The target, a DUF192 domain-containing protein from Conexibacter: MCPNRLLPLARQPLLPPLDRLDARRAATPLARLRGLAGIAPDEVAATTALLLPRTRSIHTFAMRFPLDLVWIGHDGRAVRIDAAVPPRRLRACARAAEVLELPAGTALVARLRPGAPVR

The starting binder, a nanobody of 121 residues: QVQLVESGGGLVQAGGSLRLSCAASGFTVSLYLMHWYRQAPGKEREWVAAITAGDGKTHYADSVKGRFTISRDNAKNTVYLQMNSLKPEDTAVYYCNVIVEDDSGNLNKYWGQGTQVTVSS

This is the structural model for those sequences.
């Protein structure tokens, strides 16, 4: 189930196989700043994902679980995938237009390669 | 059906060591990212360590780095947490965790029942 903080956010359609995620769009600056921070590991759903538009850098300082990151170029294709990024880290991707954040460990992300269409 | 069973917990003095096991069934551990979490009484559940699918790269929370080692034995379909230089602050129930696709293709998150670790001063 979607965490309560994410419910008001608009859904973000993604291309197969990522269309099985409950992806949401962080359209406001506050939503982009917060990301998935503070959500408890036993309360986040297996399908939770958050797209941060206009974002080329993120931090995981207030994360309570590791993240998978899919960095997406202006053409909607993956340019880099960072698996299992621990809390209290910084990551950036200069080629990205946006980034998809999700709890680390979905098999869907493990199968992605750079160049794959995401959206 | 997916099942995770933790074992190896117990009472140990500060400075001691324990090895926890997470026996998995219903999926192949090497194909998924496996996590260890812990929860001390009155505290929120806390991430401890992870081992990635395939290449087996390991990641640790800052509080355990250098003292704990996550590993797996693919033949036994089991994940381990070797805990050295234990501190009273490590006292908690330890859980393993995975996200797996079910028979219908849906993603599901599974927790084991947990194993108690108690570190006395």
């Amino acid at each position: 189930m979607c965490p309560n903080r994410l419910l008001p956010l608009a859904r973000q359609p993604l291309l197969p196989p990522l269309d099985r995620l409950d992806a949401r769009r962080a359209a406001t600056p506050l939503a982009r700043l917060r990301g998935l921070a503070g959500i408890a590991p036993d309360e986040v759903a297996a399908t939770t994902a958050l797209l941060l538009p206009r974002t080329r850098s993120i931090h995981t300082f207030a994360m309570r679980f590791p993240l998978d990151l899919v960095w997406i170029g202006h053409d909607g294709r993956a340019v880099r995938i960072d698996a299992a990024v621990p809390p209290r880290r910084l990551r950036a991707c200069a080629r990205a237009a946006e980034v998809l954040e999700l709890p680390a460990g979905t098999a869907l992300v493990a199968r992605l390669r750079p160049g794959a269409p995401v959206r | 059906q997916v099942q995770l069973v933790e074992s190896g917990g117990g009472l140990v003095q500060a400075g001691g060591s324990l090895r926890l096991s997470c026996a998995a069934s219903g999926f192949t551990v090497s194909l998924y990212l496996m996590h260890w979490y812990r929860q001390a009484p009155g505290k929120e559940r806390e991430w401890v360590a992870a081992i990635t699918a395939g290449d087996g790269k390991t990641h640790y929370a800052d509080s355990v780095k250098g003292r704990f080692t996550i590993s797996r034995d693919n033949a036994k379909n089991t994940v381990y947490l070797q805990m050295n230089s234990l501190k009273p602050e490590d006292t908690a129930v330890y859980y393993c965790n995975v996200i797996v696709e079910d028979d219908s293709g849906n993603l599901n998150k599974y927790w084991g029942q947990g194993t108690q670790v108690t570190v006395s001063s």

The site ran from the target's Arg20 across residues 41–47, 64–66, 83–89 and 103–111, mixing alanines and prolines with several arginines. The binder met it with its CDR loops and a broad stretch of framework. Residues are numbered sequentially along each chain, not by an antibody scheme, and all substitutions are in the binder. Every structure and binding outcome here was computed, and none was measured.

The first step was Y32K/L33R/I99L, made on the starting design as the baseline. In CDR1, Tyr32 had rested on the target's Ala107 and Leu33 on its Ala104 and Gly105, while Ile99 in CDR3 lay against target Ala46. Predicted binding fell far behind that of the baseline. The variant had no reliable pose. Placing positive charges against small, nonpolar residues may have been costly, but the substitutions could not be judged separately.

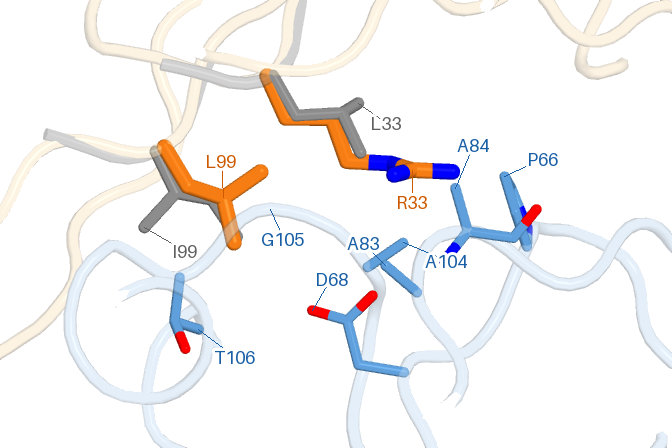
L33R and I99L laid onto the earlier design's pose near target Ala104 and Gly105, with old side chains in gray, new ones in orange and target residues in blue. Each close-up shows one of several predicted models, with close polar atoms joined by dashes; the description keeps to bonds found in a majority of the models.

Next came H35Y/I99S. The binder's His35, in CDR1, had contacted target Pro66 and Ala104 and hydrogen-bonded to the latter's backbone, and Ile99 had covered target Ala46. The pair strongly disfavored binding in the prediction. Again no dependable pose emerged. Tyrosine may not have reproduced histidine's hydrogen-bond geometry, and serine offered little nonpolar surface.

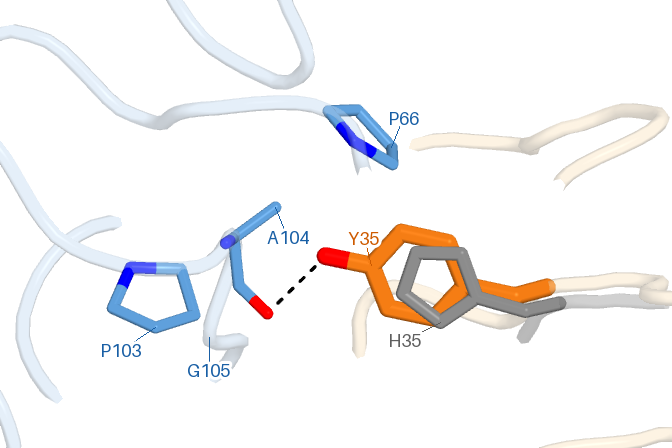
H35Y beside target Pro66 and Ala104.

L107Y replaced a CDR3 leucine that sat against the target's Thr47 and Leu108. Applied to the baseline, it was predicted to weaken binding. Tyr107 kept those partners and added target Ala107, and the binder's His59 reached target Pro86. However, the binder's Tyr32 left Ala107 and His35 lost its hydrogen bond, suggesting that the ring was accommodated at CDR1's expense.

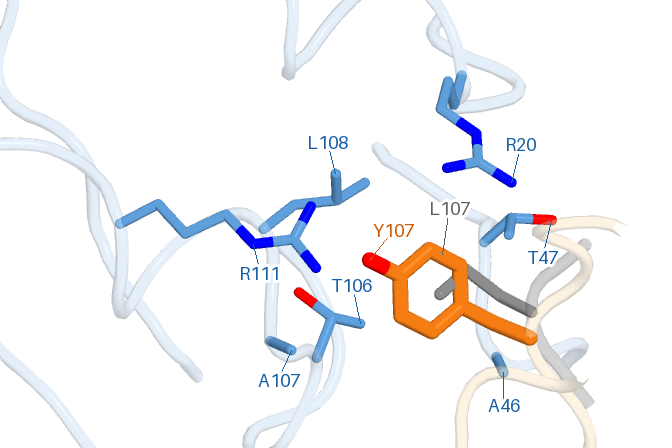
L107Y among target Thr47, Ala107 and Leu108.

I99Y/S104D/N108K changed only CDR3, where Ile99 had touched target Ala46, Asn108 had grazed it and Ser104 had no lasting contact. The combination was predicted to improve binding and became the baseline. Tyr99 spanned target Ala46 and Pro103, while Asp104 and Lys108 stayed as peripheral as their predecessors. Elsewhere, binder Arg45 formed a salt bridge with target Asp42, which binder Trp111 no longer touched. The binder's Tyr37 also reached target Phe65, and its Leu107 reached Ala46. The ring's wider coverage was a plausible cause, though this step did not isolate it.

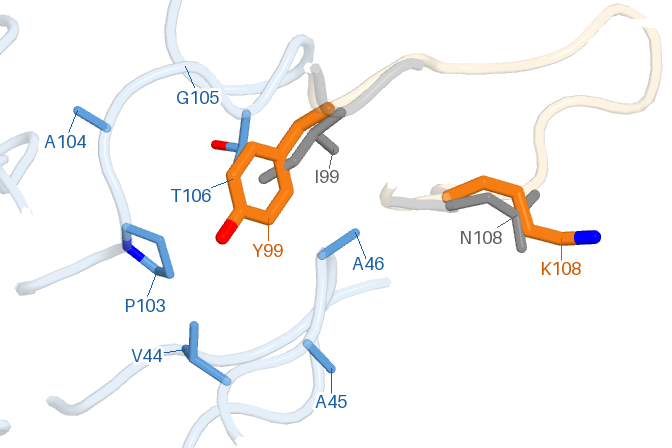
I99Y and N108K near target Ala46 and Pro103.

L33W enlarged the CDR1 residue lying on the target's Ala104 and Gly105. The modelled interaction lost a great deal of strength against the baseline. No trustworthy pose was found. Tryptophan is also hydrophobic, so its size or shape was the likelier problem so close to the target's backbone.

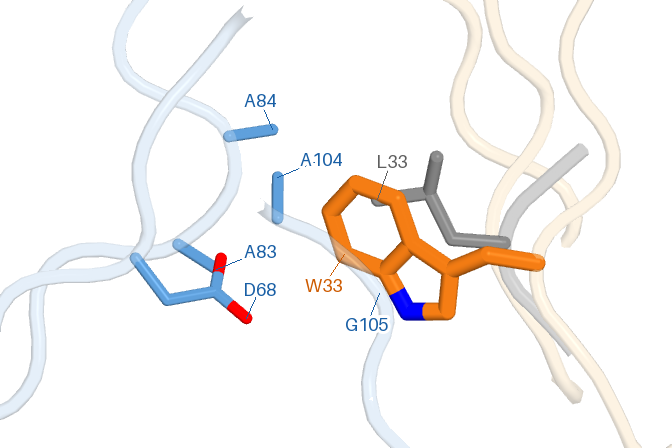
L33W next to target Ala104 and Gly105.

L31Q/G54R altered a CDR1 and a CDR2 position, neither in steady contact with the target. The pair amounted to a predicted upgrade and was carried into the baseline. Neither Gln31 nor Arg54 made a lasting contact in this model, so the interface did not explain the gain.

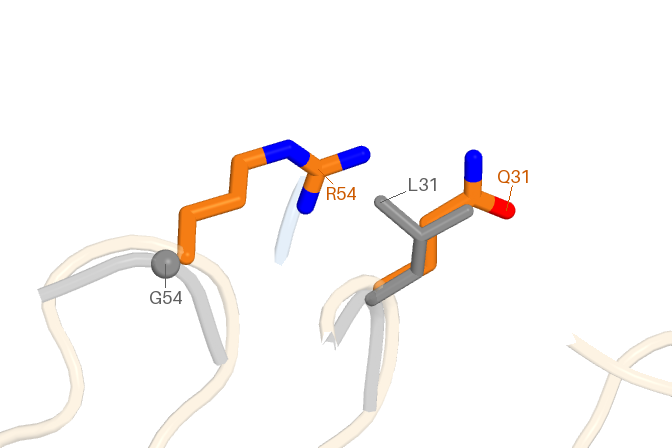
G54R and L31Q, with no target residue near enough to be drawn.

Y32W/L33N/G105D changed the CDR1 residues covering target Ala107, Ala104 and Gly105, along with the binder's own Gly105, whose backbone hydrogen-bonded to target Arg20. Computed binding trailed the baseline's by a wide margin. The pose could not be placed with confidence. Giving up leucine's nonpolar fit at 33 was one possible cause, as were extra bulk at 32 and lost glycine flexibility in CDR3.

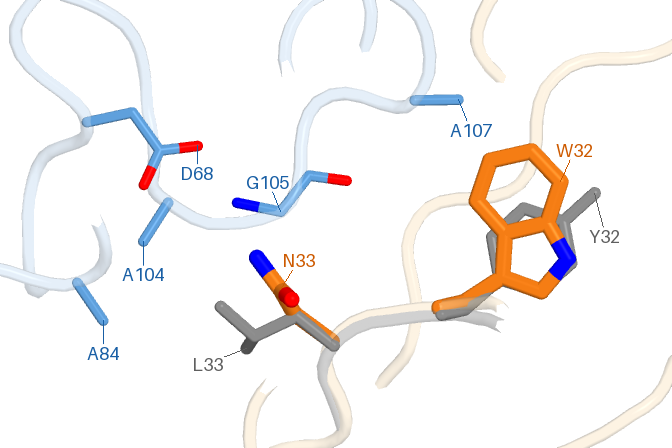
L33N and Y32W laid onto the earlier design's pose near target Ala104, Gly105 and Ala107.

L107V shortened the CDR3 leucine, which by then touched target Ala46, Thr47 and Leu108. In the model, this substitution heavily disfavored binding. Val107 no longer reached Thr47. The binder also lost Tyr99's contact with target Pro103, Glu101's salt bridge to target Arg20 and Lys109's hydrogen bond to target Asp42, although the backbone of its Asp104 picked up Arg20. With larger and smaller residues both faring worse, leucine's particular shape seemed to seat the loop.

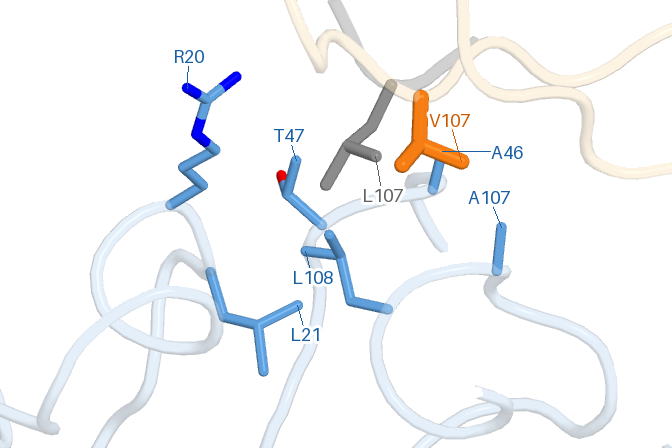
L107V near target Ala46, Thr47 and Leu108.

H35N exchanged the binder's histidine, which lay on target Pro66 and Ala104 and bonded to the Ala104 backbone, for a smaller polar residue. Applied to the baseline, it reduced predicted binding. Asn35 only brushed Pro66 and made no such hydrogen bond, and binder Tyr99 lost a contact with target Gly105. Polarity alone apparently could not replace the ring's reach and packing.

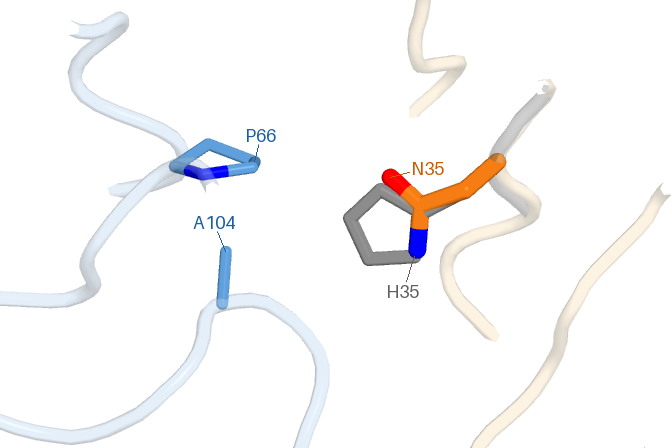
H35N beside target Pro66 and Ala104.

A53P changed a CDR2 alanine that had no persistent target contact. It was predicted to improve binding and joined the baseline. Pro53 made only glancing contact with target Ala110. Proline restricts the backbone and may have steadied the loop, consistent with the new baseline's hydrogen bond from neighboring Arg54 to the backbone of Ala110.

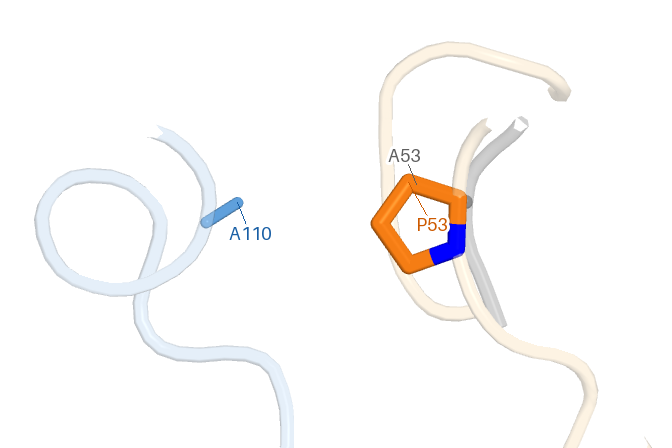
A53P near target Ala110.

Y99I/D104S/N106I returned two CDR3 positions to their starting residues and changed a third. Tyr99 had been lying on target Ala46 and Gly105, Asp104 was free of steady contact, and Asn106 skimmed target Arg20. The computed interaction was much weaker than the baseline's. Ile99 held only Ala46, and neither Ser104 nor Ile106 engaged the target. Binder His35 stopped packing against target Ala104, and binder Arg54 and His59 lost hydrogen bonds to the backbones of target Ala110 and Ala84. Removing the ring was the most visible suspect.

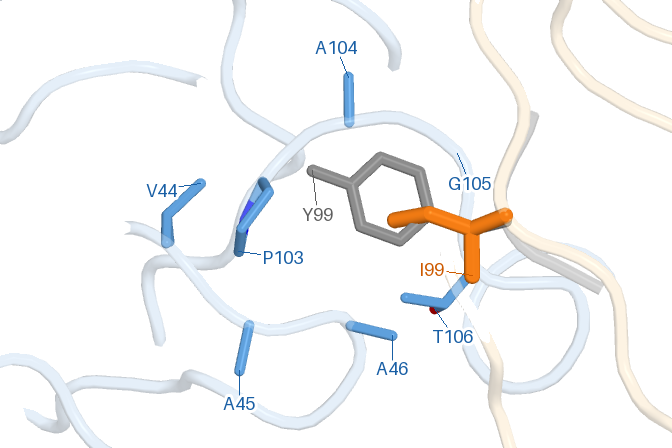
Y99I near target Ala46 and Gly105.

Y32R/L107I replaced the CDR1 tyrosine on target Ala107 and the CDR3 leucine on target Ala46, Thr47 and Leu108. The prediction marked this as a large downgrade. Ile107 kept leucine's partners, but Arg32 scarcely met Ala107. Binder Tyr99 gained target Thr106, while the binder's Arg45 salt bridge and Arg54 hydrogen bond disappeared. Either the missing aromatic face or isoleucine's different branching could have shifted the fit.

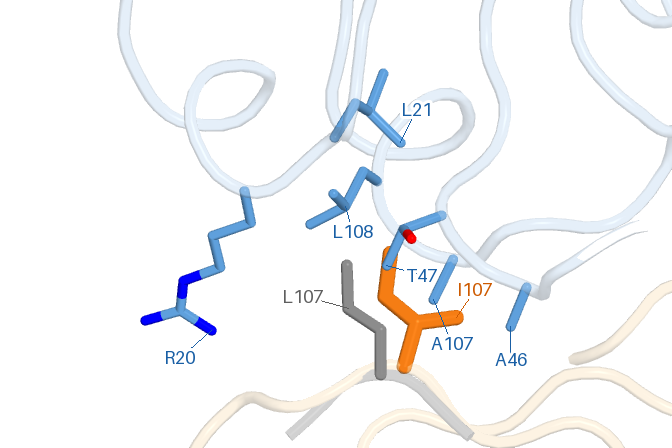
L107I among target Ala46, Thr47 and Leu108.

L33Y put tyrosine in place of the binder's leucine over target Ala104 and Gly105. Predicted binding lagged far behind the baseline's. As with every other replacement tried here, no convincing pose formed. The spot appeared to need a nonpolar side chain of about leucine's size and shape.

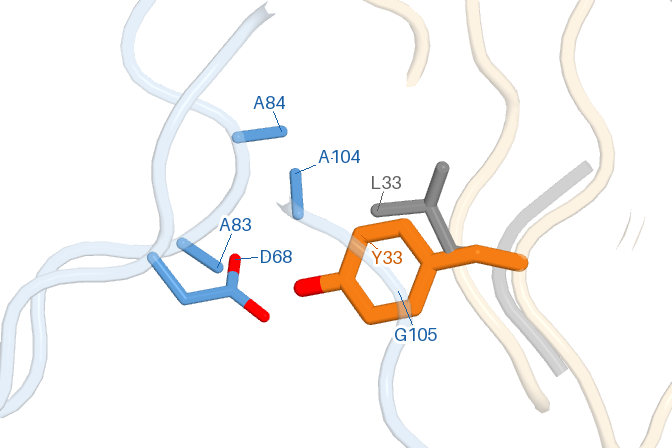
L33Y next to target Ala104 and Gly105.

R54K/G105P/L107I involved CDR2 and CDR3. The binder's Arg54 had bonded to the backbone of target Ala110, its Gly105 had bonded to target Arg20, and its Leu107 had covered target Ala46, Thr47 and Leu108. Together, the substitutions were computed to disfavor binding sharply. Lys54 made no steady contact and Ile107 missed Thr47, while Pro105 kept the backbone bond and added packing on Arg20. The losses may have outweighed that addition, or proline may have strained the loop.

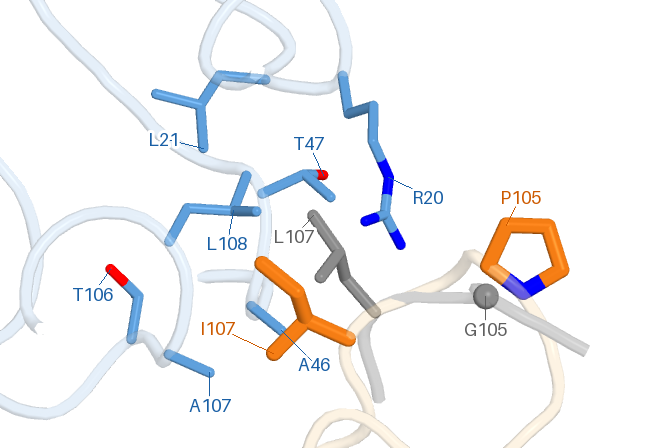
L107I and G105P near target Arg20, Thr47 and Leu108.

Y99I then came alone, replacing the CDR3 ring that lay across target Ala46 and Gly105. Applied to the baseline, it greatly weakened predicted binding. Ile99 retained only Ala46, binder His35 lost its packing on target Ala104, and binder Arg54 lost its bond to target Ala110. This isolated the value of Tyr99, which seemed to bridge two target segments and support neighboring contacts.

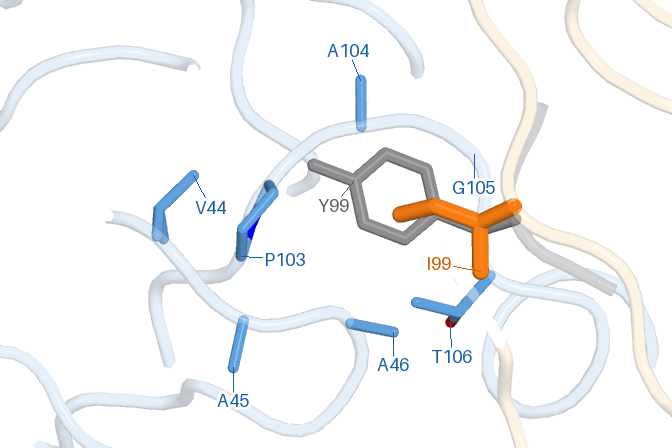
Y99I between target Ala46 and residues 103–106.

T52A/K109F changed a CDR2 threonine that lightly touched target Ala84 and a CDR3 lysine that hydrogen-bonded to the backbones of target Pro41, Asp42 and Val44. The pair was expected to impair binding severely. Ala52 had no steady contact. Phe109 lay against target Val44, Ala45, Ala46 and Pro103, and binder Tyr99 gained target Thr106, but the binder's Arg45 salt bridge and Arg54 hydrogen bond were lost. Nonpolar packing probably could not replace an amine donating to backbone carbonyls, though T52A may have contributed.

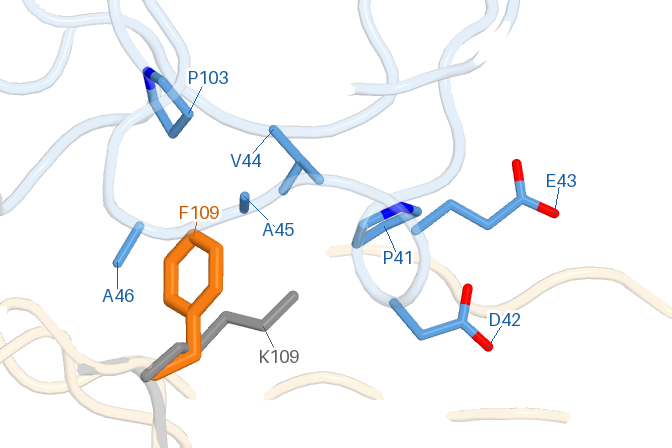
K109F beside target residues 41–46 and Pro103.

H35R/Y99N replaced the binder's histidine on target Pro66 and Ala104 and its tyrosine on target Ala46 and Gly105. The predicted interaction lost much of the baseline's strength. No reliable pose remained, plausibly because both rings had given way to polar side chains that packed less well.

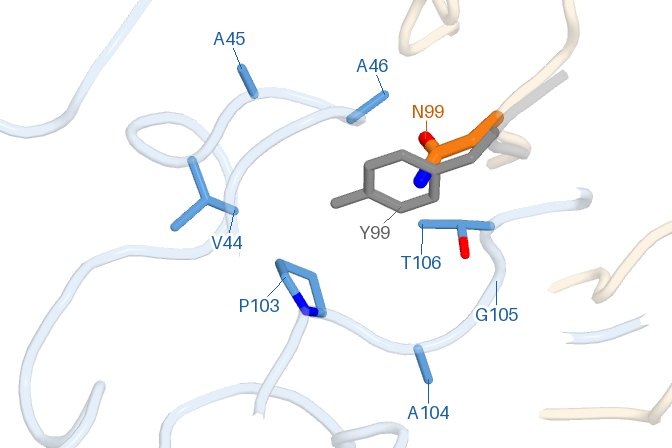
Y99N near target Ala46 and Gly105.

Y99L/K109T changed the same CDR3 tyrosine, on target Ala46 and Gly105, and the lysine bonded to the target backbone at Pro41, Asp42 and Val44. This was a steep predicted downgrade. Leu99 kept both of tyrosine's partners, whereas Thr109 bonded to the backbone of target Ala46 instead. The binder's Arg45 salt bridge and its Arg54 and His59 hydrogen bonds vanished. Threonine was probably too short to take over from lysine, and leucine may have filled the space less well than a ring.

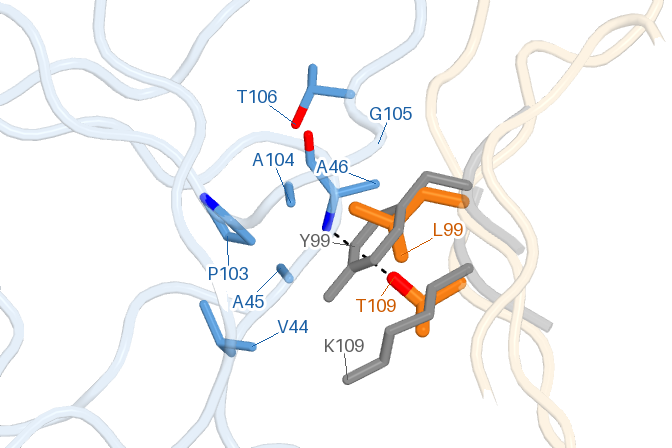
Y99L and K109T near target Val44, Ala46 and Gly105.

The best design carried L31Q/A53P/G54R/I99Y/S104D/N108K. Its predicted binding was far better than the starting design's, and its interface was modelled with confidence.

Its sequence: QVQLVESGGGLVQAGGSLRLSCAASGFTVSQYLMHWYRQAPGKEREWVAAITPRDGKTHYADSVKGRFTISRDNAKNTVYLQMNSLKPEDTAVYYCNVYVEDDDGNLKKYWGQGTQVTVSS

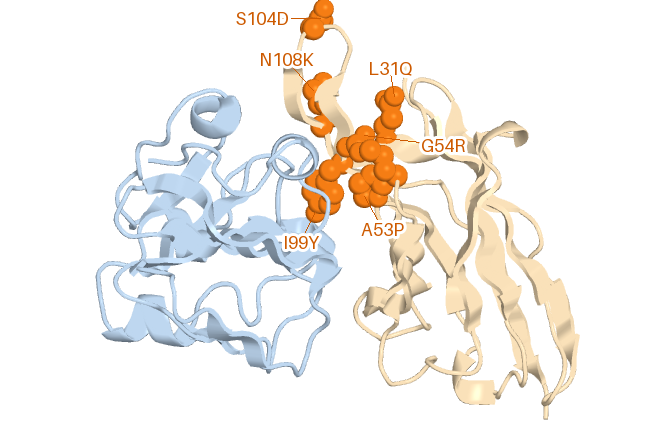
The whole final complex, with the target in pale blue, the binder in pale orange and side chains that differ from the start as orange spheres.

For this target, the predictions favored closely fitted side chains over the small residues at the center of the site. The clearest preferences in the binder were Leu33 on target Ala104 and Gly105, His35 on target Pro66 and the Ala104 backbone, Tyr99 across target Ala46 and Gly105, and Leu107 on target Ala46, Thr47 and Leu108. In CDR2 they favored proline at 53, beside an Arg54 that bonded to target Ala110. Tyr32 on target Ala107, a flexible Gly105 by target Arg20, and Lys109 donating to the target backbone also looked worth keeping, though each was changed only in combination.

The best design also paired binder Glu44 with target Arg64, Arg45 with Asp42, Asp62 with Arg88 and Arg89, and Glu101 with Arg20 and Arg111, while binder Trp47, Tyr37 and Trp111 covered target prolines. None of these was varied. The predictions argued against aromatics at binder position 33, a smaller amide at 35, isoleucine at 99, and either shrinking or enlarging the leucine at 107. They gave no support to trading Lys109's hydrogen bonds for extra packing.